Scientist: The target is a bacterial nucleoid-associated protein of the YbaB/EbfC family, with this sequence: MMNPFKMLGDVNAMRKQAAQIQKALEKEEIEGRDGNIRVLMSGNQQVKTVEIDGVPNEQLKRAFNDAIKRSQQVAAGILAQLSKNFQS

The starting design is a 68-residue minibinder: MSEEIAEAIRTLLKQLPAYRKEAVEMKQAYEKQGGGEADRFAKGLEGLISSLDDMYIGLKIRLRALEN

Predicted structure:
Amino acid sequence: MMNPFKMLGDVNAMRKQAAQIQKALEKEEIEGRDGNIRVLMSGNQQVKTVEIDGVPNEQLKRAFNDAIKRSQQVAAGILAQLSKNFQS
Amino acid sequence: MSEEIAEAIRTLLKQLPAYRKEAVEMKQAYEKQGGGEADRFAKGLEGLISSLDDMYIGLKIRLRALEN
């Protein structure tokens, strides 16, 4: 059984490592293309740019990001319901 | 590069359940003991457990995205 001070220290170290992972994913840039459409996305699933014929489309970018956010909220809800099982 | 990030996530996901288990057992022991100080410790551990759960869920979401 771990002492409380070591546990707090280890959890803080894990929190910092998770933050570093998040920042590394944010730096990744992934490009997708189909015809005259270009999409630039980060590794943490944020759409940075949507271009049609080389022209940025802010409305479409926001719509994609909203859909991604809602999808992540659904996944989080499902995982929260199942999270009791990761201890068993 | 993406595989290296995925492996780091898997390592954290593997470690978190043991910490949560210890925190839950500690919280239960203080709740059984009772009293003002023990109740404050149990409340603090509830916060820690919540932080561990948030990390787990967030990392699972990220790992799923990387694997597909």

Where do they meet?

Colleague: The binder's two helices lie against a mostly helical, largely hydrophobic surface. The target offers M7, V11, M14, A18, I21 and L25, bordered by the charged D10, R15 and E28, plus a patch around A76 and L79. All structures and outcomes here are computed, and none has been checked by experiment.

Scientist: Call the best design so far the reference, and build each candidate on it. What does the binder swap M1H do?

Colleague: Binder M1, just ahead of the first helix, touches target E28. Predicted binding is essentially unchanged. Histidine keeps that contact and adds none, so the starting design remains the reference.

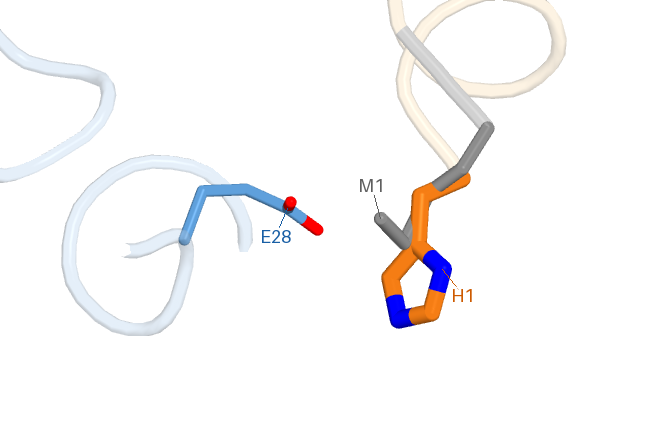
M1H beside target E28, with the old side chain gray, the new one orange and target residues blue. Each close-up shows one of several predicted models, with close polar atoms joined by dashes; the text counts only contacts that most of the models share.

Scientist: What about A23K?

Colleague: Binder A23, in the first helix, rests against target M7. The swap is predicted to destabilize the complex severely, and is dropped. No reliable bound arrangement emerges, but a long, charged side chain probably fits badly where a methyl group meets methionine.

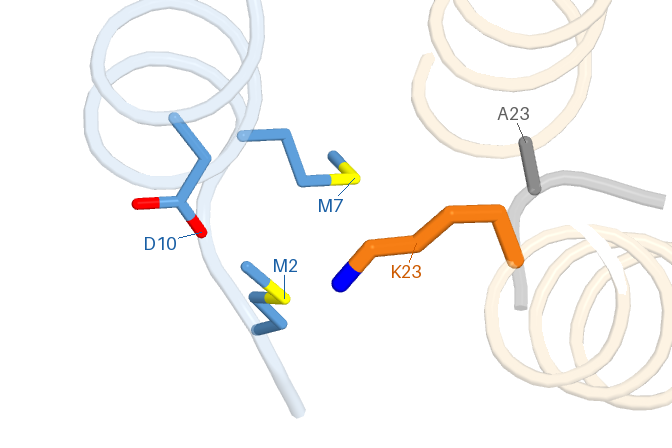
A23K with target M2, M7 and D10.

Scientist: And Y19K, one turn earlier?

Colleague: Binder Y19 contacts target M2, D10 and M14, hydrogen-bonding to D10. Computed binding goes up, and this becomes the reference. Lysine forms a salt bridge with D10 and lies against target M7 and M14, while binder L45 also gains M7. The charge pairing seems to outweigh both the nearby positive charge of target K6 and a lost hydrogen bond between binder R62 and target Q22.

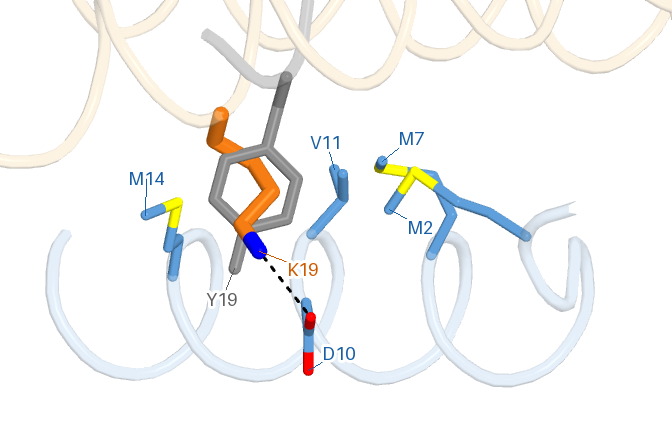
Y19K among target M2, M7, D10, V11 and M14.

Scientist: How does L12F fare?

Colleague: Binder L12, in the first helix, sits against target M14, Q17 and A18. Computed binding stays about level, so leucine stays. The ring additionally reaches target I21, and binder Q15, M55 and L59 gain contacts, but binder L16 loses target M14. The gains and the loss may offset each other.

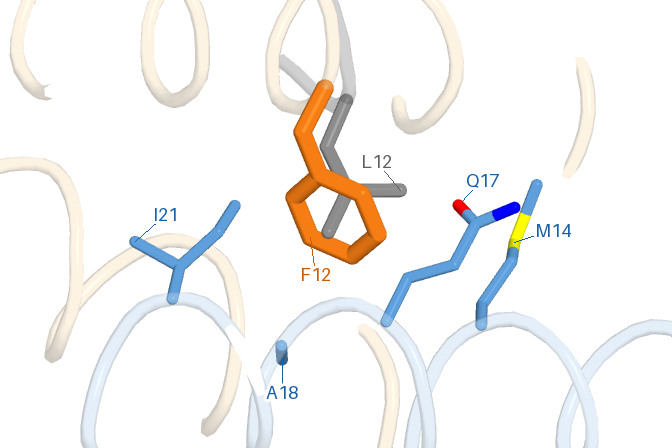
L12F with target M14, Q17, A18 and I21.

Scientist: Suppose K19R and A65V come together.

Colleague: Binder K19 bridges to target D10 and touches M7 and M14; binder A65, late in the second helix, meets target Q45. This candidate is a poorer predicted binder and is set aside. Valine keeps Q45, whereas arginine retains only M14. Losing the salt bridge despite the positive charge is a plausible cause, though the two swaps are not separated.

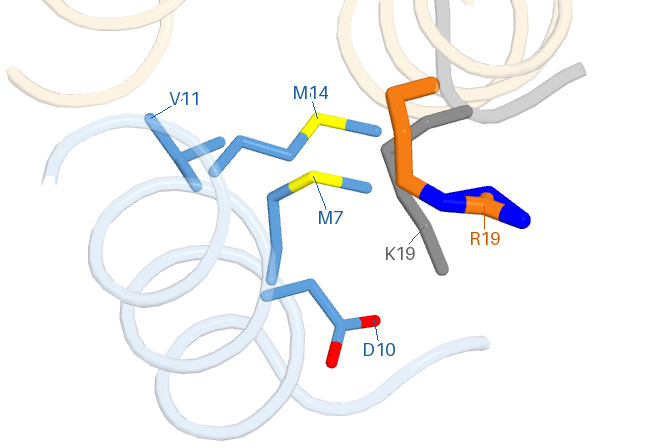
K19R with target M7, D10, V11 and M14.

Scientist: What happens with E22F and A23M?

Colleague: Both face target M7 from the binder's first helix, E22 just grazing it and A23 in firmer contact. Predicted binding is greatly reduced, and neither is kept. The model cannot place this candidate with confidence. Two bulky neighbors may crowd M7, which would fit the A23K result, but either could be responsible.

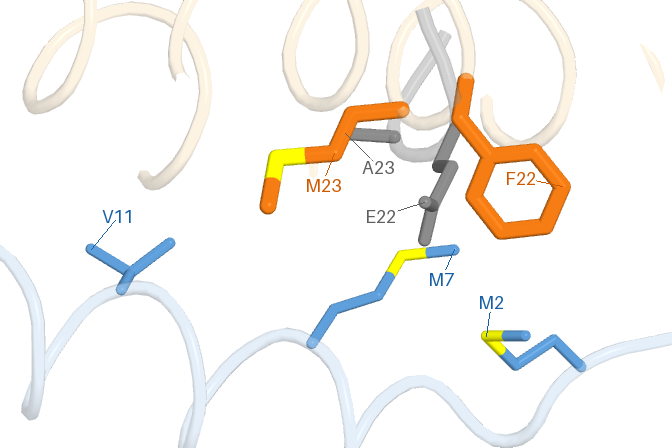
E22F and A23M with target M2, M7 and V11.

Scientist: And M1E with K19E?

Colleague: Binder M1 touches target E28, and binder K19 contacts target M7 and M14 while pairing with D10. Computed binding goes down, so the reference stands. Binder E1 hardly reaches E28, and E19 keeps M14 but puts a negative charge beside D10. Turning attraction into repulsion probably hurts, although M1E may contribute.

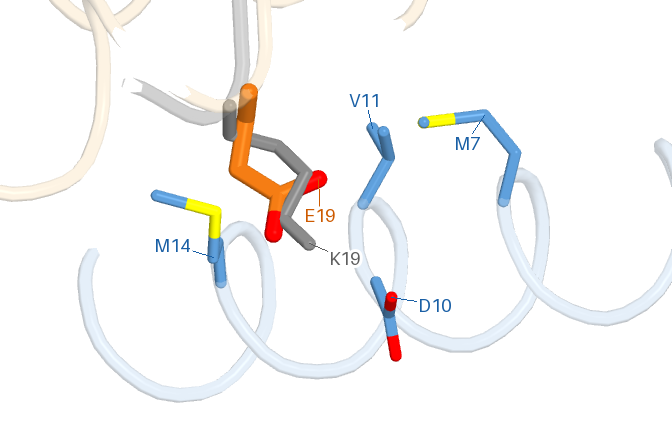
K19E with target M7, D10, V11 and M14.

Scientist: What about combining S2L and L12F?

Colleague: Binder S2, at the start of the first helix, hydrogen-bonds to target E28, and binder L12 meets target M14, Q17 and A18. The pair is predicted to stabilize the complex, and both swaps enter the reference. Binder L2 trades the hydrogen bond for packing against target E28 and I30, and F12 adds target I21. Binder L52 also gains target M14, while M55 and L59 gain target A18. Since L12F alone changes little, the added hydrophobic contact at position 2 likely matters, by itself or together with the ring.

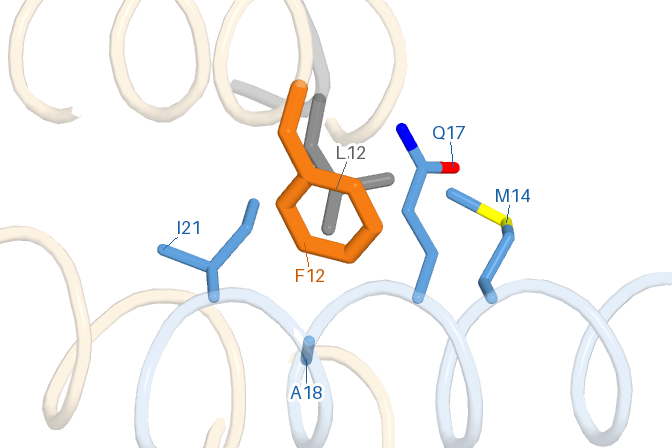
L12F with target M14, Q17, A18 and I21.

Scientist: What does M26Q do?

Colleague: Binder M26, late in the first helix, nestles among target M2, N3, P4 and M7. Predicted binding is about the same, and methionine is retained. Glutamine only skims those residues, binder F41 and A65 lose contacts, and binder E22 comes near the like-charged target D10. The contacts do not explain why this costs so little.

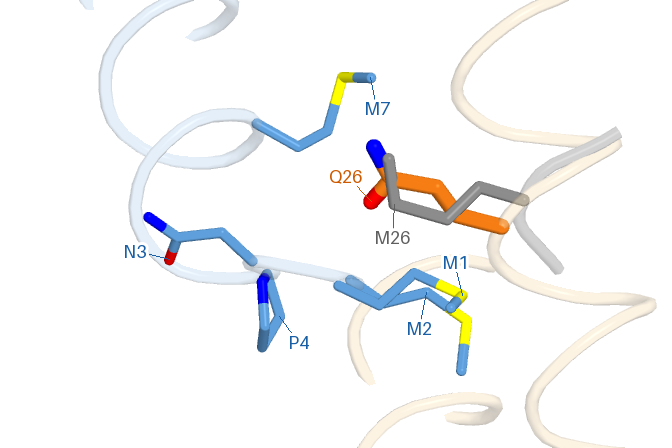
M26Q with target M1, M2, N3, P4 and M7.

Scientist: And M1N?

Colleague: In this reference, binder M1 only brushes target E28. The candidate is a better predicted binder, so N1 is carried forward. Asparagine touches E28 just as lightly, and binder A65 loses target Q45, so the contacts offer no explanation. Asparagine often caps the start of a helix, but that role here is conjecture.

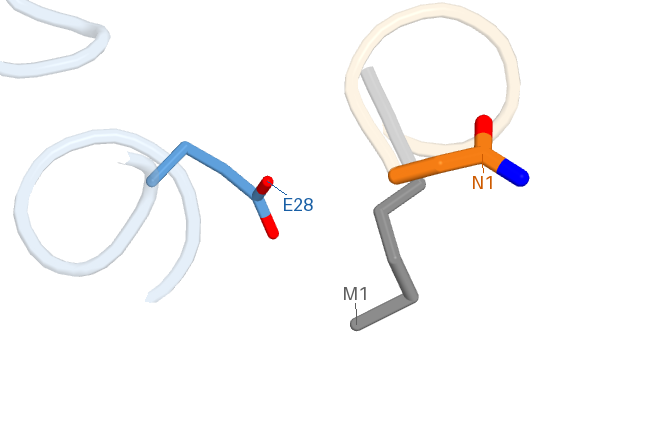
M1N beside target E28.

Scientist: How about M26Y with L52P?

Colleague: Binder M26 contacts target M2, N3, P4 and M7, while L52, in the middle of the binder's second helix, covers target V11 and M14. Computed binding goes down sharply, and both swaps are discarded. There is no trustworthy complex to inspect. Proline lacks the backbone hydrogen-bond donor a helix needs, making it the likelier culprit, but the tyrosine cannot be cleared.

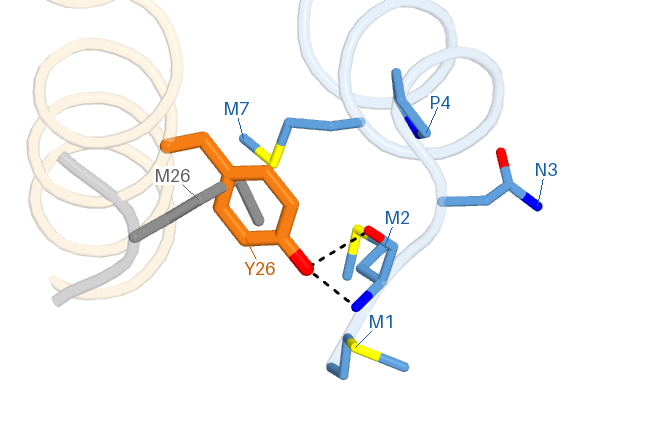
M26Y with target M1, M2, N3, P4 and M7.

Scientist: What if F12L puts the leucine back?

Colleague: Binder F12 spans target M14, Q17, A18 and I21. Predicted binding is reduced, so phenylalanine stays. Leucine falls short of I21, binder L52 loses M14, and binder S51 loses its hydrogen bond to target R15. Binder L59 shifts from A18 to I21, and A65 regains target Q45. The ring seems to support the surrounding packing here, though the earlier tie suggests that its value depends on the rest of the binder.

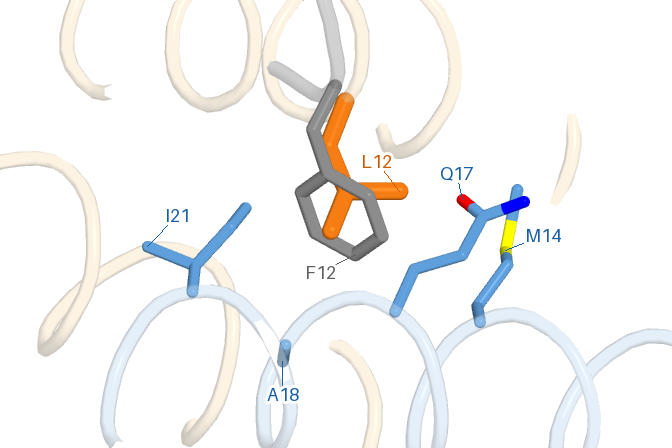
F12L with target M14, Q17, A18 and I21.

Scientist: What comes of R20Y?

Colleague: Binder R20, in the first helix, leans on F86 in a target loop. There is no appreciable change in computed binding, and the reference holds. Tyrosine keeps F86 and hydrogen-bonds to target Q87, while binder D53 gains a hydrogen bond to target S83. Such bonds may yield little because they replace bonds to water.

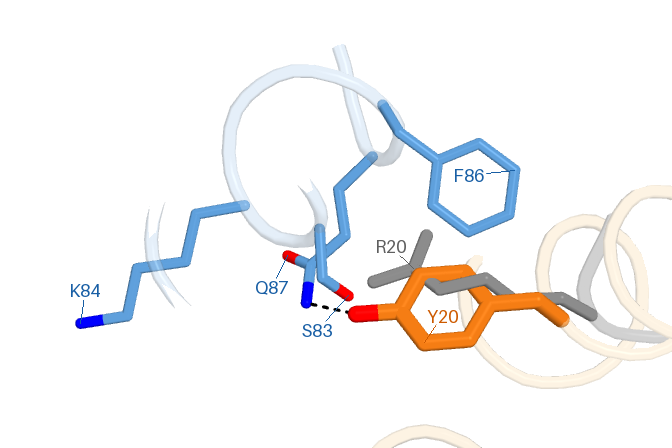
R20Y with target S83, K84, F86 and Q87.

Scientist: And Q15N?

Colleague: Binder Q15, midway along the first helix, makes glancing contact with target M14 and Q17. The candidate is a comparable predicted binder and is not adopted. The shorter asparagine has no persistent target contact, which suggests that glutamine contributes little here.

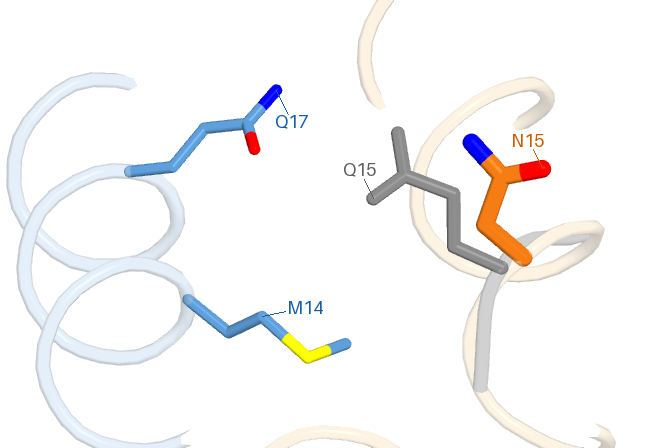
Q15N with target M14 and Q17.

Scientist: How do L2D and L48S fare together?

Colleague: Binder L2 lies against target E28 and I30, and L48, in the binder's second helix, against target M7, L8 and V11. The swaps are predicted to destabilize the complex greatly, so both leucines stay. Aspartate gives up the packing and brings a negative charge near E28, while serine keeps only V11. Binder K19 and I61 also lose packing with target D10 and L79, respectively. Repulsion and lost hydrophobic contact probably both count, in unknown proportions.

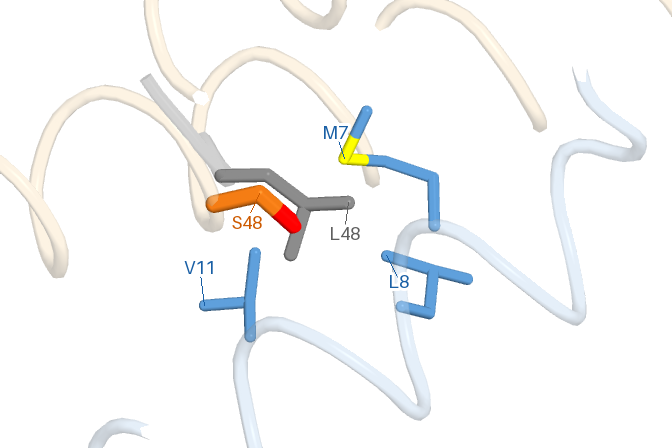
L48S with target M7, L8 and V11.

Scientist: What about L48I?

Colleague: Again the binder's leucine starts against target M7, L8 and V11. Predicted binding is practically unchanged, and the reference keeps L48. Isoleucine reaches the same residues, although binder L45 loses M7. A hydrophobic side chain of similar size apparently serves about as well.

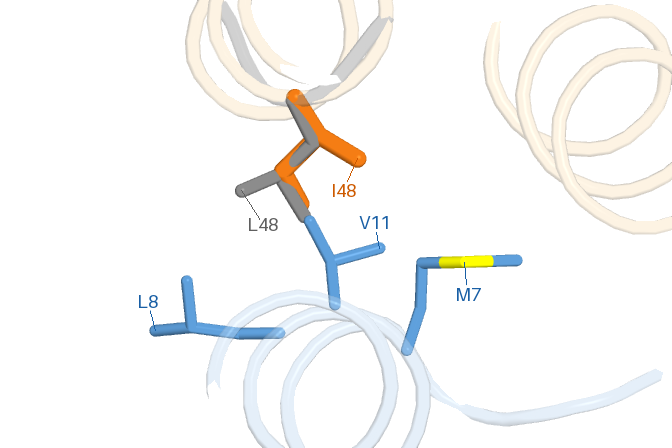
L48I with target M7, L8 and V11.

Scientist: What does K60W do?

Colleague: Binder K60, in the second helix, touches target L79. The result is a poorer predicted binder, so lysine remains. Tryptophan still meets only L79, while binder I61 loses that residue and binder L52 loses target M14. The bulky ring may disturb existing packing without finding a new partner.

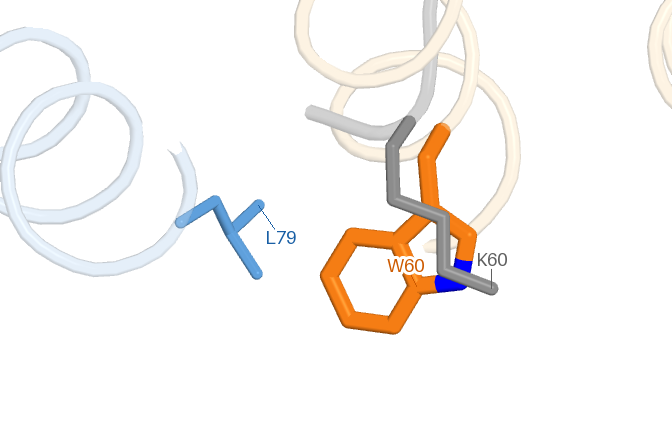
K60W beside target L79.

Scientist: And E22A?

Colleague: Binder E22, in the first helix, now rests against target M7. Computed binding holds roughly steady, leaving the reference as it is. Alanine scarcely reaches M7, so the glutamate's contact appears dispensable.

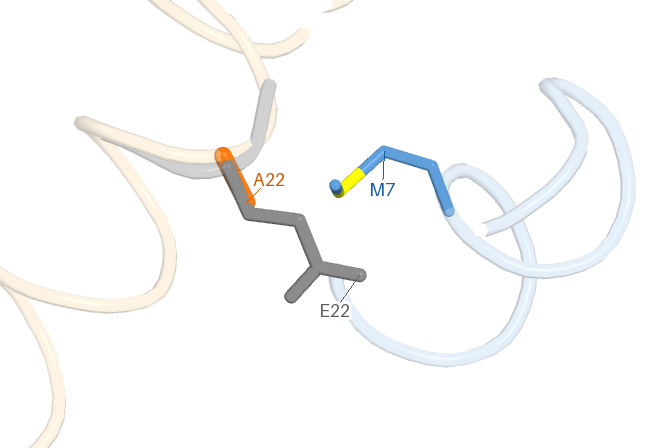
E22A beside target M7.

Scientist: Which candidate is best overall?

Colleague: The one carrying M1N, S2L, L12F and Y19K. It is a far better predicted binder than the start, with a confidently modelled interface. Its sequence is: NLEEIAEAIRTFLKQLPAKRKEAVEMKQAYEKQGGGEADRFAKGLEGLISSLDDMYIGLKIRLRALEN

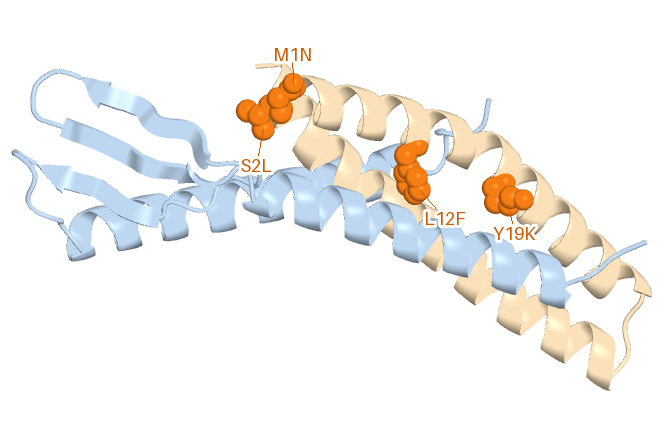
The whole final complex, with the target pale blue, the binder pale orange and the side chains that differ from the start as orange spheres.

Scientist: So what does this target want from a binder?

Colleague: The predictions favor broad hydrophobic coverage with a well-placed charge. On the binder's first helix, that means lysine at 19 to pair with target D10, and leucine at 2 against target E28 and I30, together with phenylalanine at 12 reaching from target M14 to I21. They also favor keeping the small alanine at 23 beside target M7 and, for unclear reasons, asparagine at 1. On the second helix, leucine or isoleucine at 48 and leucine at 52 cover the target from M7 to M14, while binder I57 and I61 meet target A76 and L79. Binder positions 15, 20, 22 and 26 each tolerate the single swap tried there.

The predictions argue against lysine at 23 and tryptophan at 60. Less certainly, since the evidence comes from paired swaps, they disfavor acidic residues facing target D10 or E28, arginine at 19, added bulk at 22 and 23, serine at 48 and proline within the second helix.